Shaping a minibinder against a Demequina VOC family protein

The starting design is a helical minibinder of 94 residues that lies against its target, a VOC family protein from Demequina, mainly through its fourth helix. Everything said here about structures and binding comes from computational prediction rather than measurement.

Target: MDATAVACFSTDSVADAKEFYAGTLGIDVSELATGTLVLNLAGGSHVFIYEKEDHAASNYTTLILAVADVRATVRDLASKGVQMAPLPGTDDEGVAQDEDMPPTAWFTDPAGNWVAIGEMPGVA

Starting design: NAAASFVFVGEGKPSRRLVRAFIRLWDEFMRDFERLQREFIREGRSLEELKRRFDELVARLARAMRRNGFSEREIKLAKAYAHVRYFDYLRLLQ

Co-folded model of the target and the binder:
Amino acid sequence: MDATAVACFSTDSVADAKEFYAGTLGIDVSELATGTLVLNLAGGSHVFIYEKEDHAASNYTTLILAVADVRATVRDLASKGVQMAPLPGTDDEGVAQDEDMPPTAWFTDPAGNWVAIGEMPGVA
Amino acid sequence: NAAASFVFVGEGKPSRRLVRAFIRLWDEFMRDFERLQREFIREGRSLEELKRRFDELVARLARAMRRNGFSEREIKLAKAYAHVRYFDYLRLLQ
Repeated sequence: MDATAVACFSTDSVADAKEFYAGTLGIDVSELATGTLVLNLAGGSHVFIYEKEDHAASNYTTLILAVADVRATVRDLASKGVQMAPLPGTDDEGVAQDEDMPPTAWFTDPAGNWVAIGEMPGVA
Repeated sequence: NAAASFVFVGEGKPSRRLVRAFIRLWDEFMRDFERLQREFIREGRSLEELKRRFDELVARLARAMRRNGFSEREIKLAKAYAHVRYFDYLRLLQ
């Protein structure tokens, strides 16, 4: 099978998602005629966020964003009111890191979807 | 397989042999991790013991990947993704 992939997940409000991903996170976005929000990410990647009245967030990580500097990103997001989740194994900034794990942190979007930011070798 | 997409991110066309080997190794890792999760619940073990056992599974995966010719970059990404699944499980715990 020769294929490429796009990620998609639901939200309960595209308006709230747009305010968060574009306004707060500063990600380039566009909208489809159907109302679906599109995140236009580095490297030509796209993520589709569609509105669903009965949206229910998963406990699984829904989106992983590769960034060059997780701690700088965490501090920038904190200044904008986005706090990282305090999970076992995370430090006082909510960052998990060890010999086998590059810096990684988690937060939720307005719909309760789990988003991770991480430093990944050879990515972003 | 989402793990494979993550591990080979930024690579043009990884060989079909490596992709199939990774899927097999990842499925074994996940089966072992799922077994550990069930043991953790059933036996009431500490979070410290859970982490120690998880680290042993990650080390086993890394060694198997190295034996199968995966690059250090691919091994690091596999370890990173394994940790994402670990934290997903921790969020299920209250």

The binder's F87 rests among target L87, A96, M101 and W106, and its V84 meets target T61 and I64. Binder D88 and R91 hydrogen-bond to the target loop spanning N59 to T61, while binder K51 and K79 form salt bridges with target D98 and D100, respectively. All mutations are in the binder, each set made on the working design, the best so far.

Changing Y to E at position 81, R to H at 85 and D to Y at 88 is predicted to reduce affinity sharply relative to the start. No reliable pose emerges. The original residues contact target I64, Y60 and T61, and the bulky tyrosine may be unable to reproduce the aspartate's hydrogen bonds.

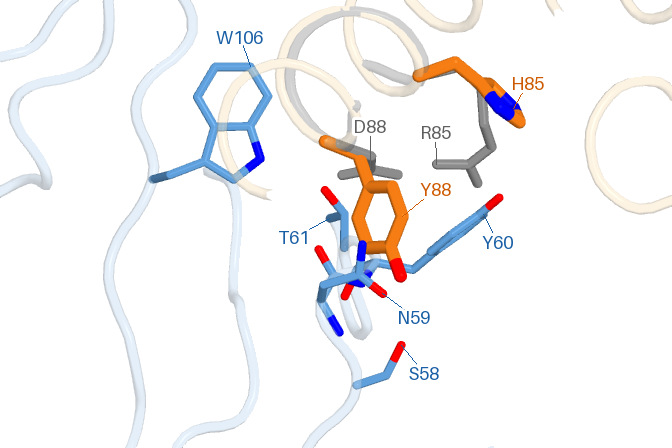
D to Y at 88 and R to H at 85, overlaid on the earlier pose near target Y60 and T61, with old side chains gray, new ones orange and target residues blue. Throughout, dashed lines are the polar contacts of just the one model drawn; the description keeps to bonds found in a majority of the models.

With F to L at position 87, D to S at 88 and L to F at 92, the binder is expected to bind much less tightly. Its placement is uncertain. Shrinking both the ring against target W106 and the hydrogen-bonding partner of target T61 may weaken neighboring anchors.

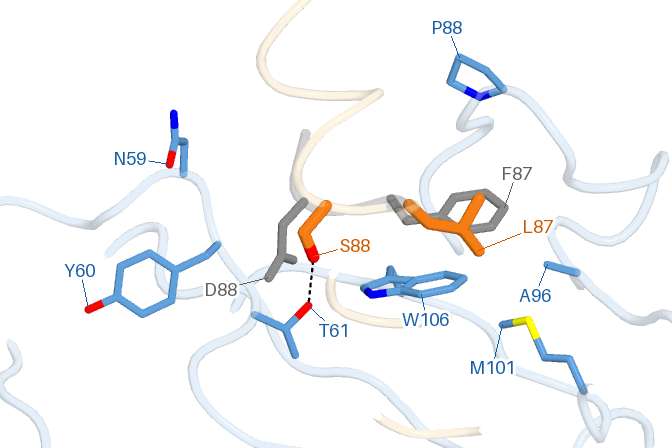
F to L at 87 and D to S at 88, with target T61, M101 and W106.

For predicted binding, K to Y at position 51, Y to W at 81 and F to T at 87 are together highly detrimental. The model finds no convincing pose. Tyrosine cannot keep the salt bridge to target D98, and threonine probably covers too little of the hydrophobic patch.

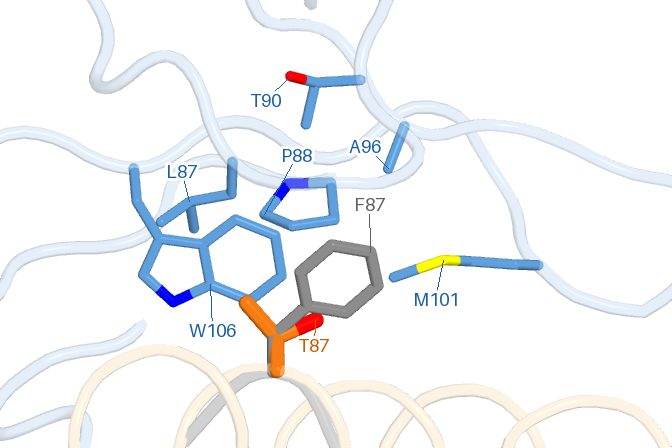
F to T at 87, overlaid on the earlier pose near target A96, M101 and W106.

Mutating A to Y at position 80, F to Y at 87 and L to V at 90 is predicted to enhance affinity, and this becomes the working design. Alanine touched only target P102, whereas tyrosine also reaches M101, M120 and P121 and hydrogen-bonds to T104. Binder Y87 keeps most of the old packing, and V90 still meets target P88. The added coverage at 80 is a plausible cause, though no design isolates it.

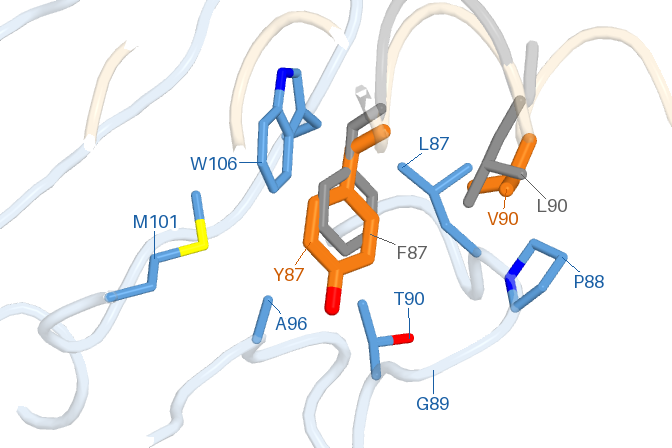
F to Y at 87 and L to V at 90, with target P88, M101 and W106.

With V to T at position 58, D to N at 88 and R to M at 91, binding is expected to be far weaker. Asparagine keeps the hydrogen bonds to target T61 but lacks the charge. Methionine packs on target W106 and W114 yet loses arginine's bond to the target N59 backbone, suggesting that packing cannot replace these polar features.

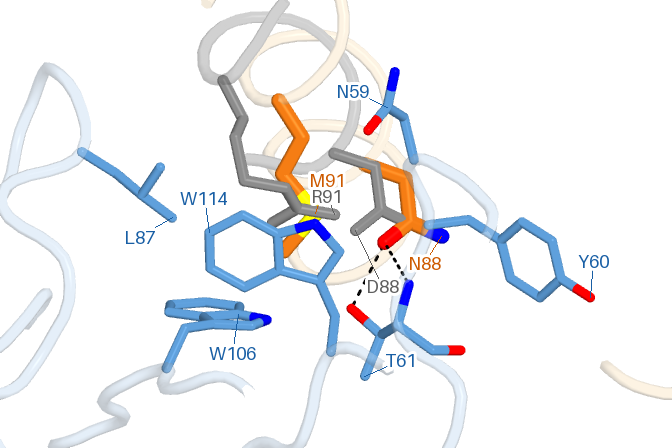
R to M at 91 and D to N at 88, with target N59, T61 and W114.

The combination of L to W at position 47, Y to D at 80 and Y to H at 87 is strongly detrimental to modelled binding. No dependable pose results. Both tyrosines lay against target M101, and smaller, more polar residues probably suit that surface poorly.

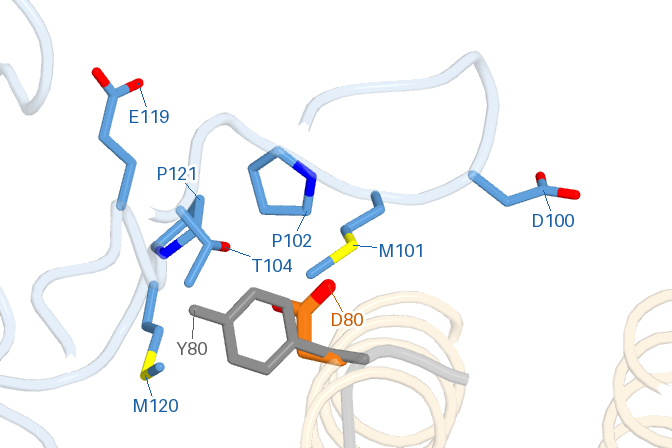
Y to D at 80, with target M101, P102, T104 and P121.

Changing F to R at position 6, K to Q at 79 and D to S at 88 is predicted to lower affinity greatly. Arginine abandons the packing on target M120, and glutamine gives up the salt bridge to target D100. Serine, apparently too short, loses the hydrogen bonds to target T61.

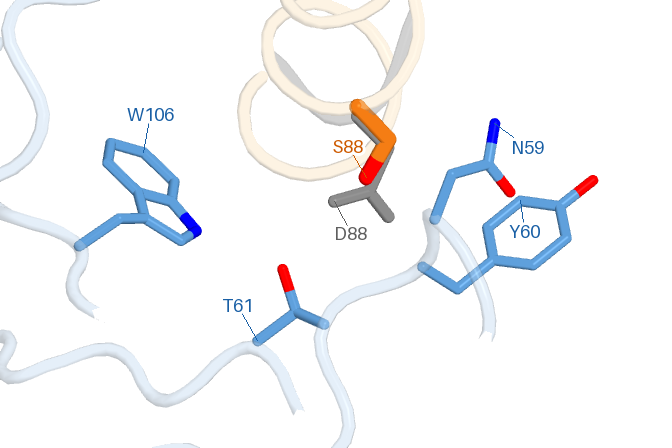
D to S at 88, with target Y60 and T61.

With L to E at position 47, V to F at 84 and D to R at 88, the binder is expected to hold far less tightly. Phenylalanine reaches further, to target T104, W106 and A116, but arginine hydrogen-bonds to target N59 and Y60 instead of T61. Broader contact seemingly does not offset that switch.

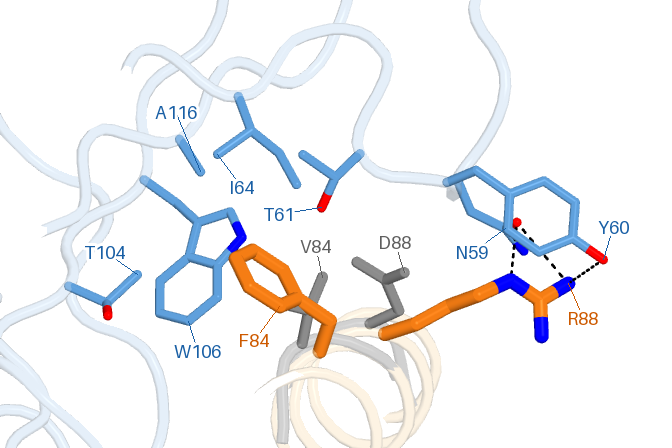
V to F at 84 and D to R at 88, with target N59, Y60, T61 and W106.

For computed binding, V to L at position 84, D to F at 88 and R to W at 91 are very unfavorable together. Leucine leaves target T61 and I64 for W106. The new rings pack around target N59 and W114, but the hydrogen bonds from both positions vanish, probably leaving backbone groups unsatisfied.

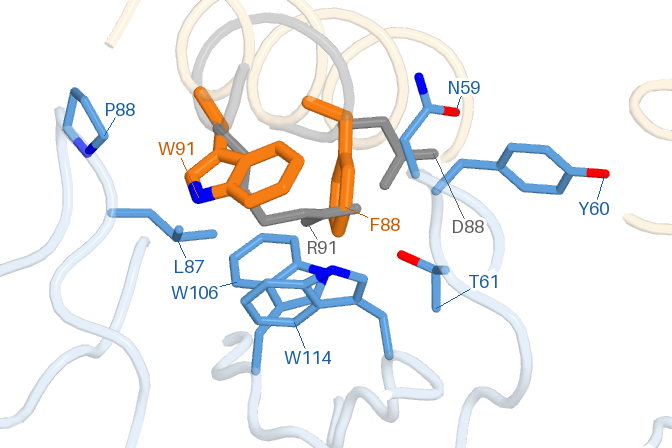
D to F at 88 and R to W at 91, with target N59, T61 and W114.

Mutating F to Y at position 6, K to R at 79 and D to E at 88 is predicted to reduce affinity steeply. These conservative changes retain their contacts, including the hydrogen bonds to target T61. However, binder V84 loses target T61 and I64, perhaps because the longer glutamate shifts the helix.

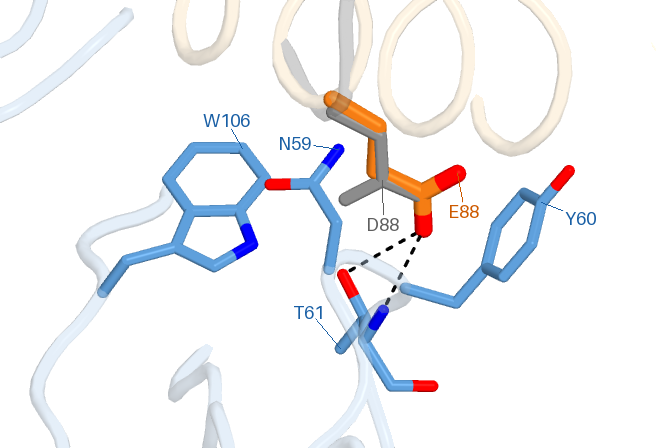
D to E at 88, with target N59, Y60 and T61.

With L to I at position 47, L to F at 77 and D to E at 88, much looser binding is expected. Isoleucine meets target P88, and phenylalanine stays on target P121. Binder V84 again loses its packing, which casts further suspicion on glutamate, and binder Y80 no longer packs against target T104.

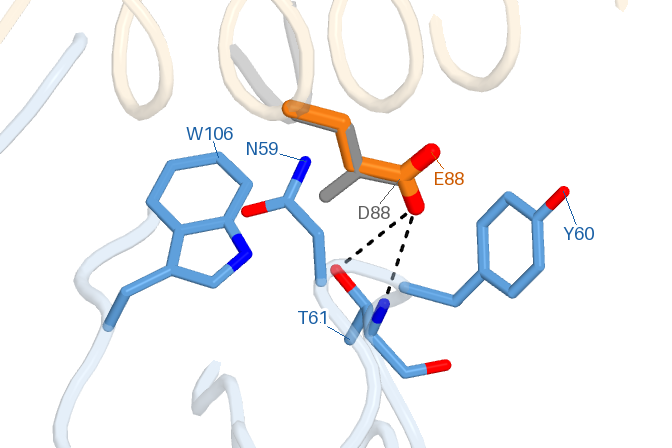
D to E at 88, with target Y60, T61 and W106.

Combining V to F at position 58, L to M at 77 and D to E at 88 is severely detrimental to predicted binding. Valine only grazed target D100 and leucine lay on target P121, but without a trustworthy pose the effect of replacing them is unclear. Glutamate is again a suspect.

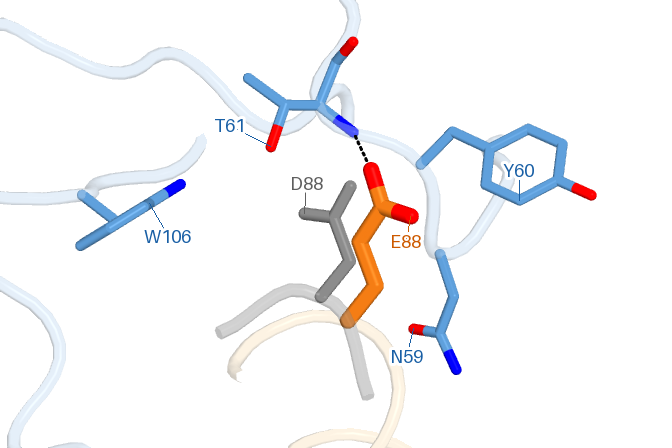
D to E at 88, with target N59 and T61.

Changing L to M at position 47, K to L at 76 and L to G at 77 is predicted to weaken affinity greatly. Methionine meets target P88, and the new leucine keeps contact with target P121. Glycine scarcely reaches that proline and may also destabilize the helix.

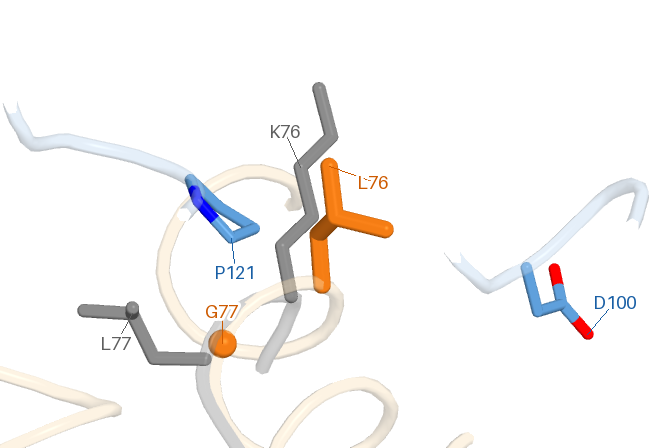
K to L at 76 and L to G at 77, with target D100 and P121.

With K to E at position 79, R to Y at 85 and R to E at 91, the binder is expected to bind much more weakly. E79 replaces a salt bridge with a like charge beside target D100, and Y85 loses target Y60. E91 turns from target N59 and W114 toward P88 and G89. Added negative charge probably suits this acidic target poorly.

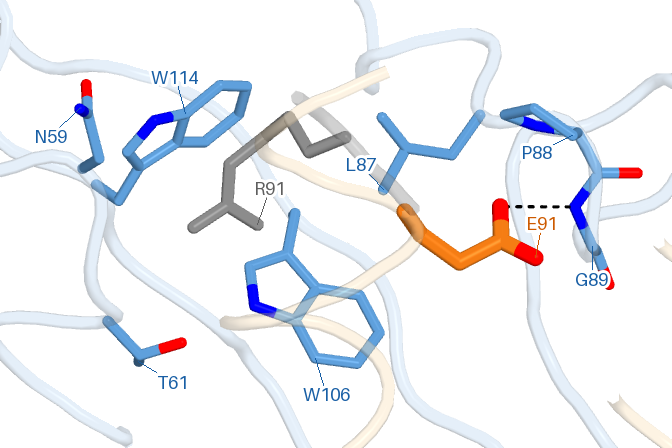
R to E at 91, with target N59, P88, G89 and W114.

For modelled binding, F to H at position 70, L to N at 77 and Y to F at 87 are jointly detrimental. Position 70 has no stable target contact either way, and phenylalanine keeps tyrosine's packing partners. Asparagine only brushes target P121, so lost hydrophobic contact there is a plausible cause.

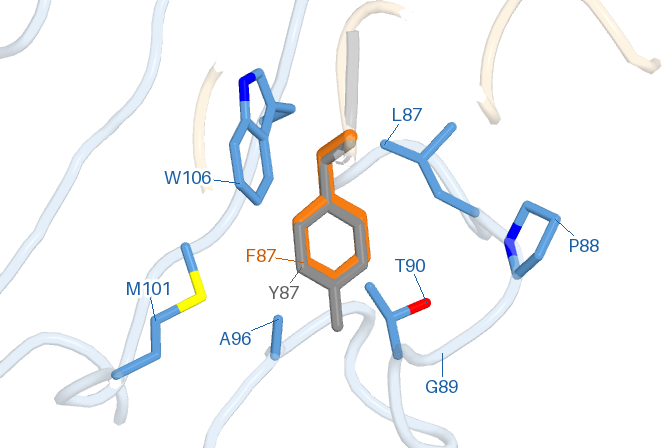
Y to F at 87, with target A96, M101 and W106.

Mutating V to Q at position 9, D to K at 55 and K to I at 79 is predicted to enhance affinity, and these mutations are kept. Aspartate sat near target D98, like charge against like, whereas lysine forms salt bridges with both D98 and D100. This probably outweighs the bridge lost at 79. Position 9 gives up only a faint contact with target V123.

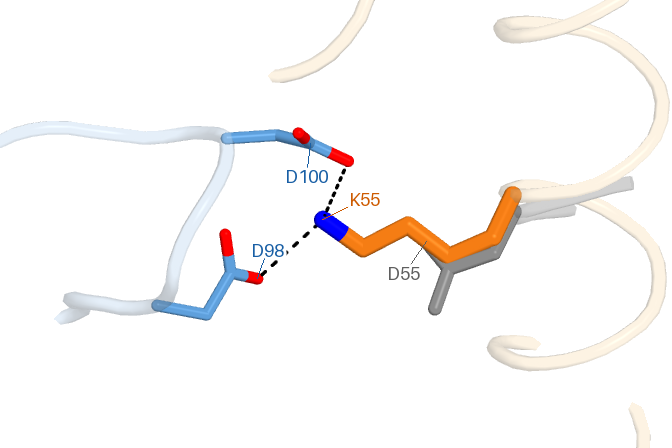
D to K at 55, with target D98 and D100.

This design is the best overall, with a confidently modelled interface and far better predicted binding than the start. It carries Q9, K55, I79, Y80, Y87 and V90.

Final design: NAAASFVFQGEGKPSRRLVRAFIRLWDEFMRDFERLQREFIREGRSLEELKRRFKELVARLARAMRRNGFSEREIKLAIYYAHVRYYDYVRLLQ

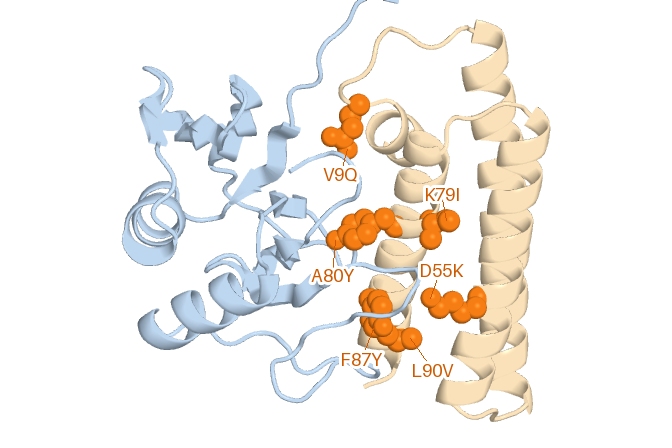
The final complex, target pale blue and binder pale orange, with side chains that differ from the start as orange spheres.

Because mutations came in groups, lessons about single positions are inferences. The predictions favor tyrosine at binder position 80, spanning target M101 to P121, and tyrosine or phenylalanine at 87, against target M101 and W106. They favor compact valine at 84 beside target I64, leucine at 77 on target P121, and lysines at 51 and 55 facing the acidic target loop at D98 and D100.

At the target's N59 to T61 loop, they favor aspartate at 88 and arginine at 91. Every design replacing either fares far worse in the predictions, even with asparagine or glutamate at 88. The changes to avoid are trading these hydrogen bonds for hydrophobic bulk, putting small or polar residues at 77, 80 or 87, and placing acidic side chains near target D98 and D100.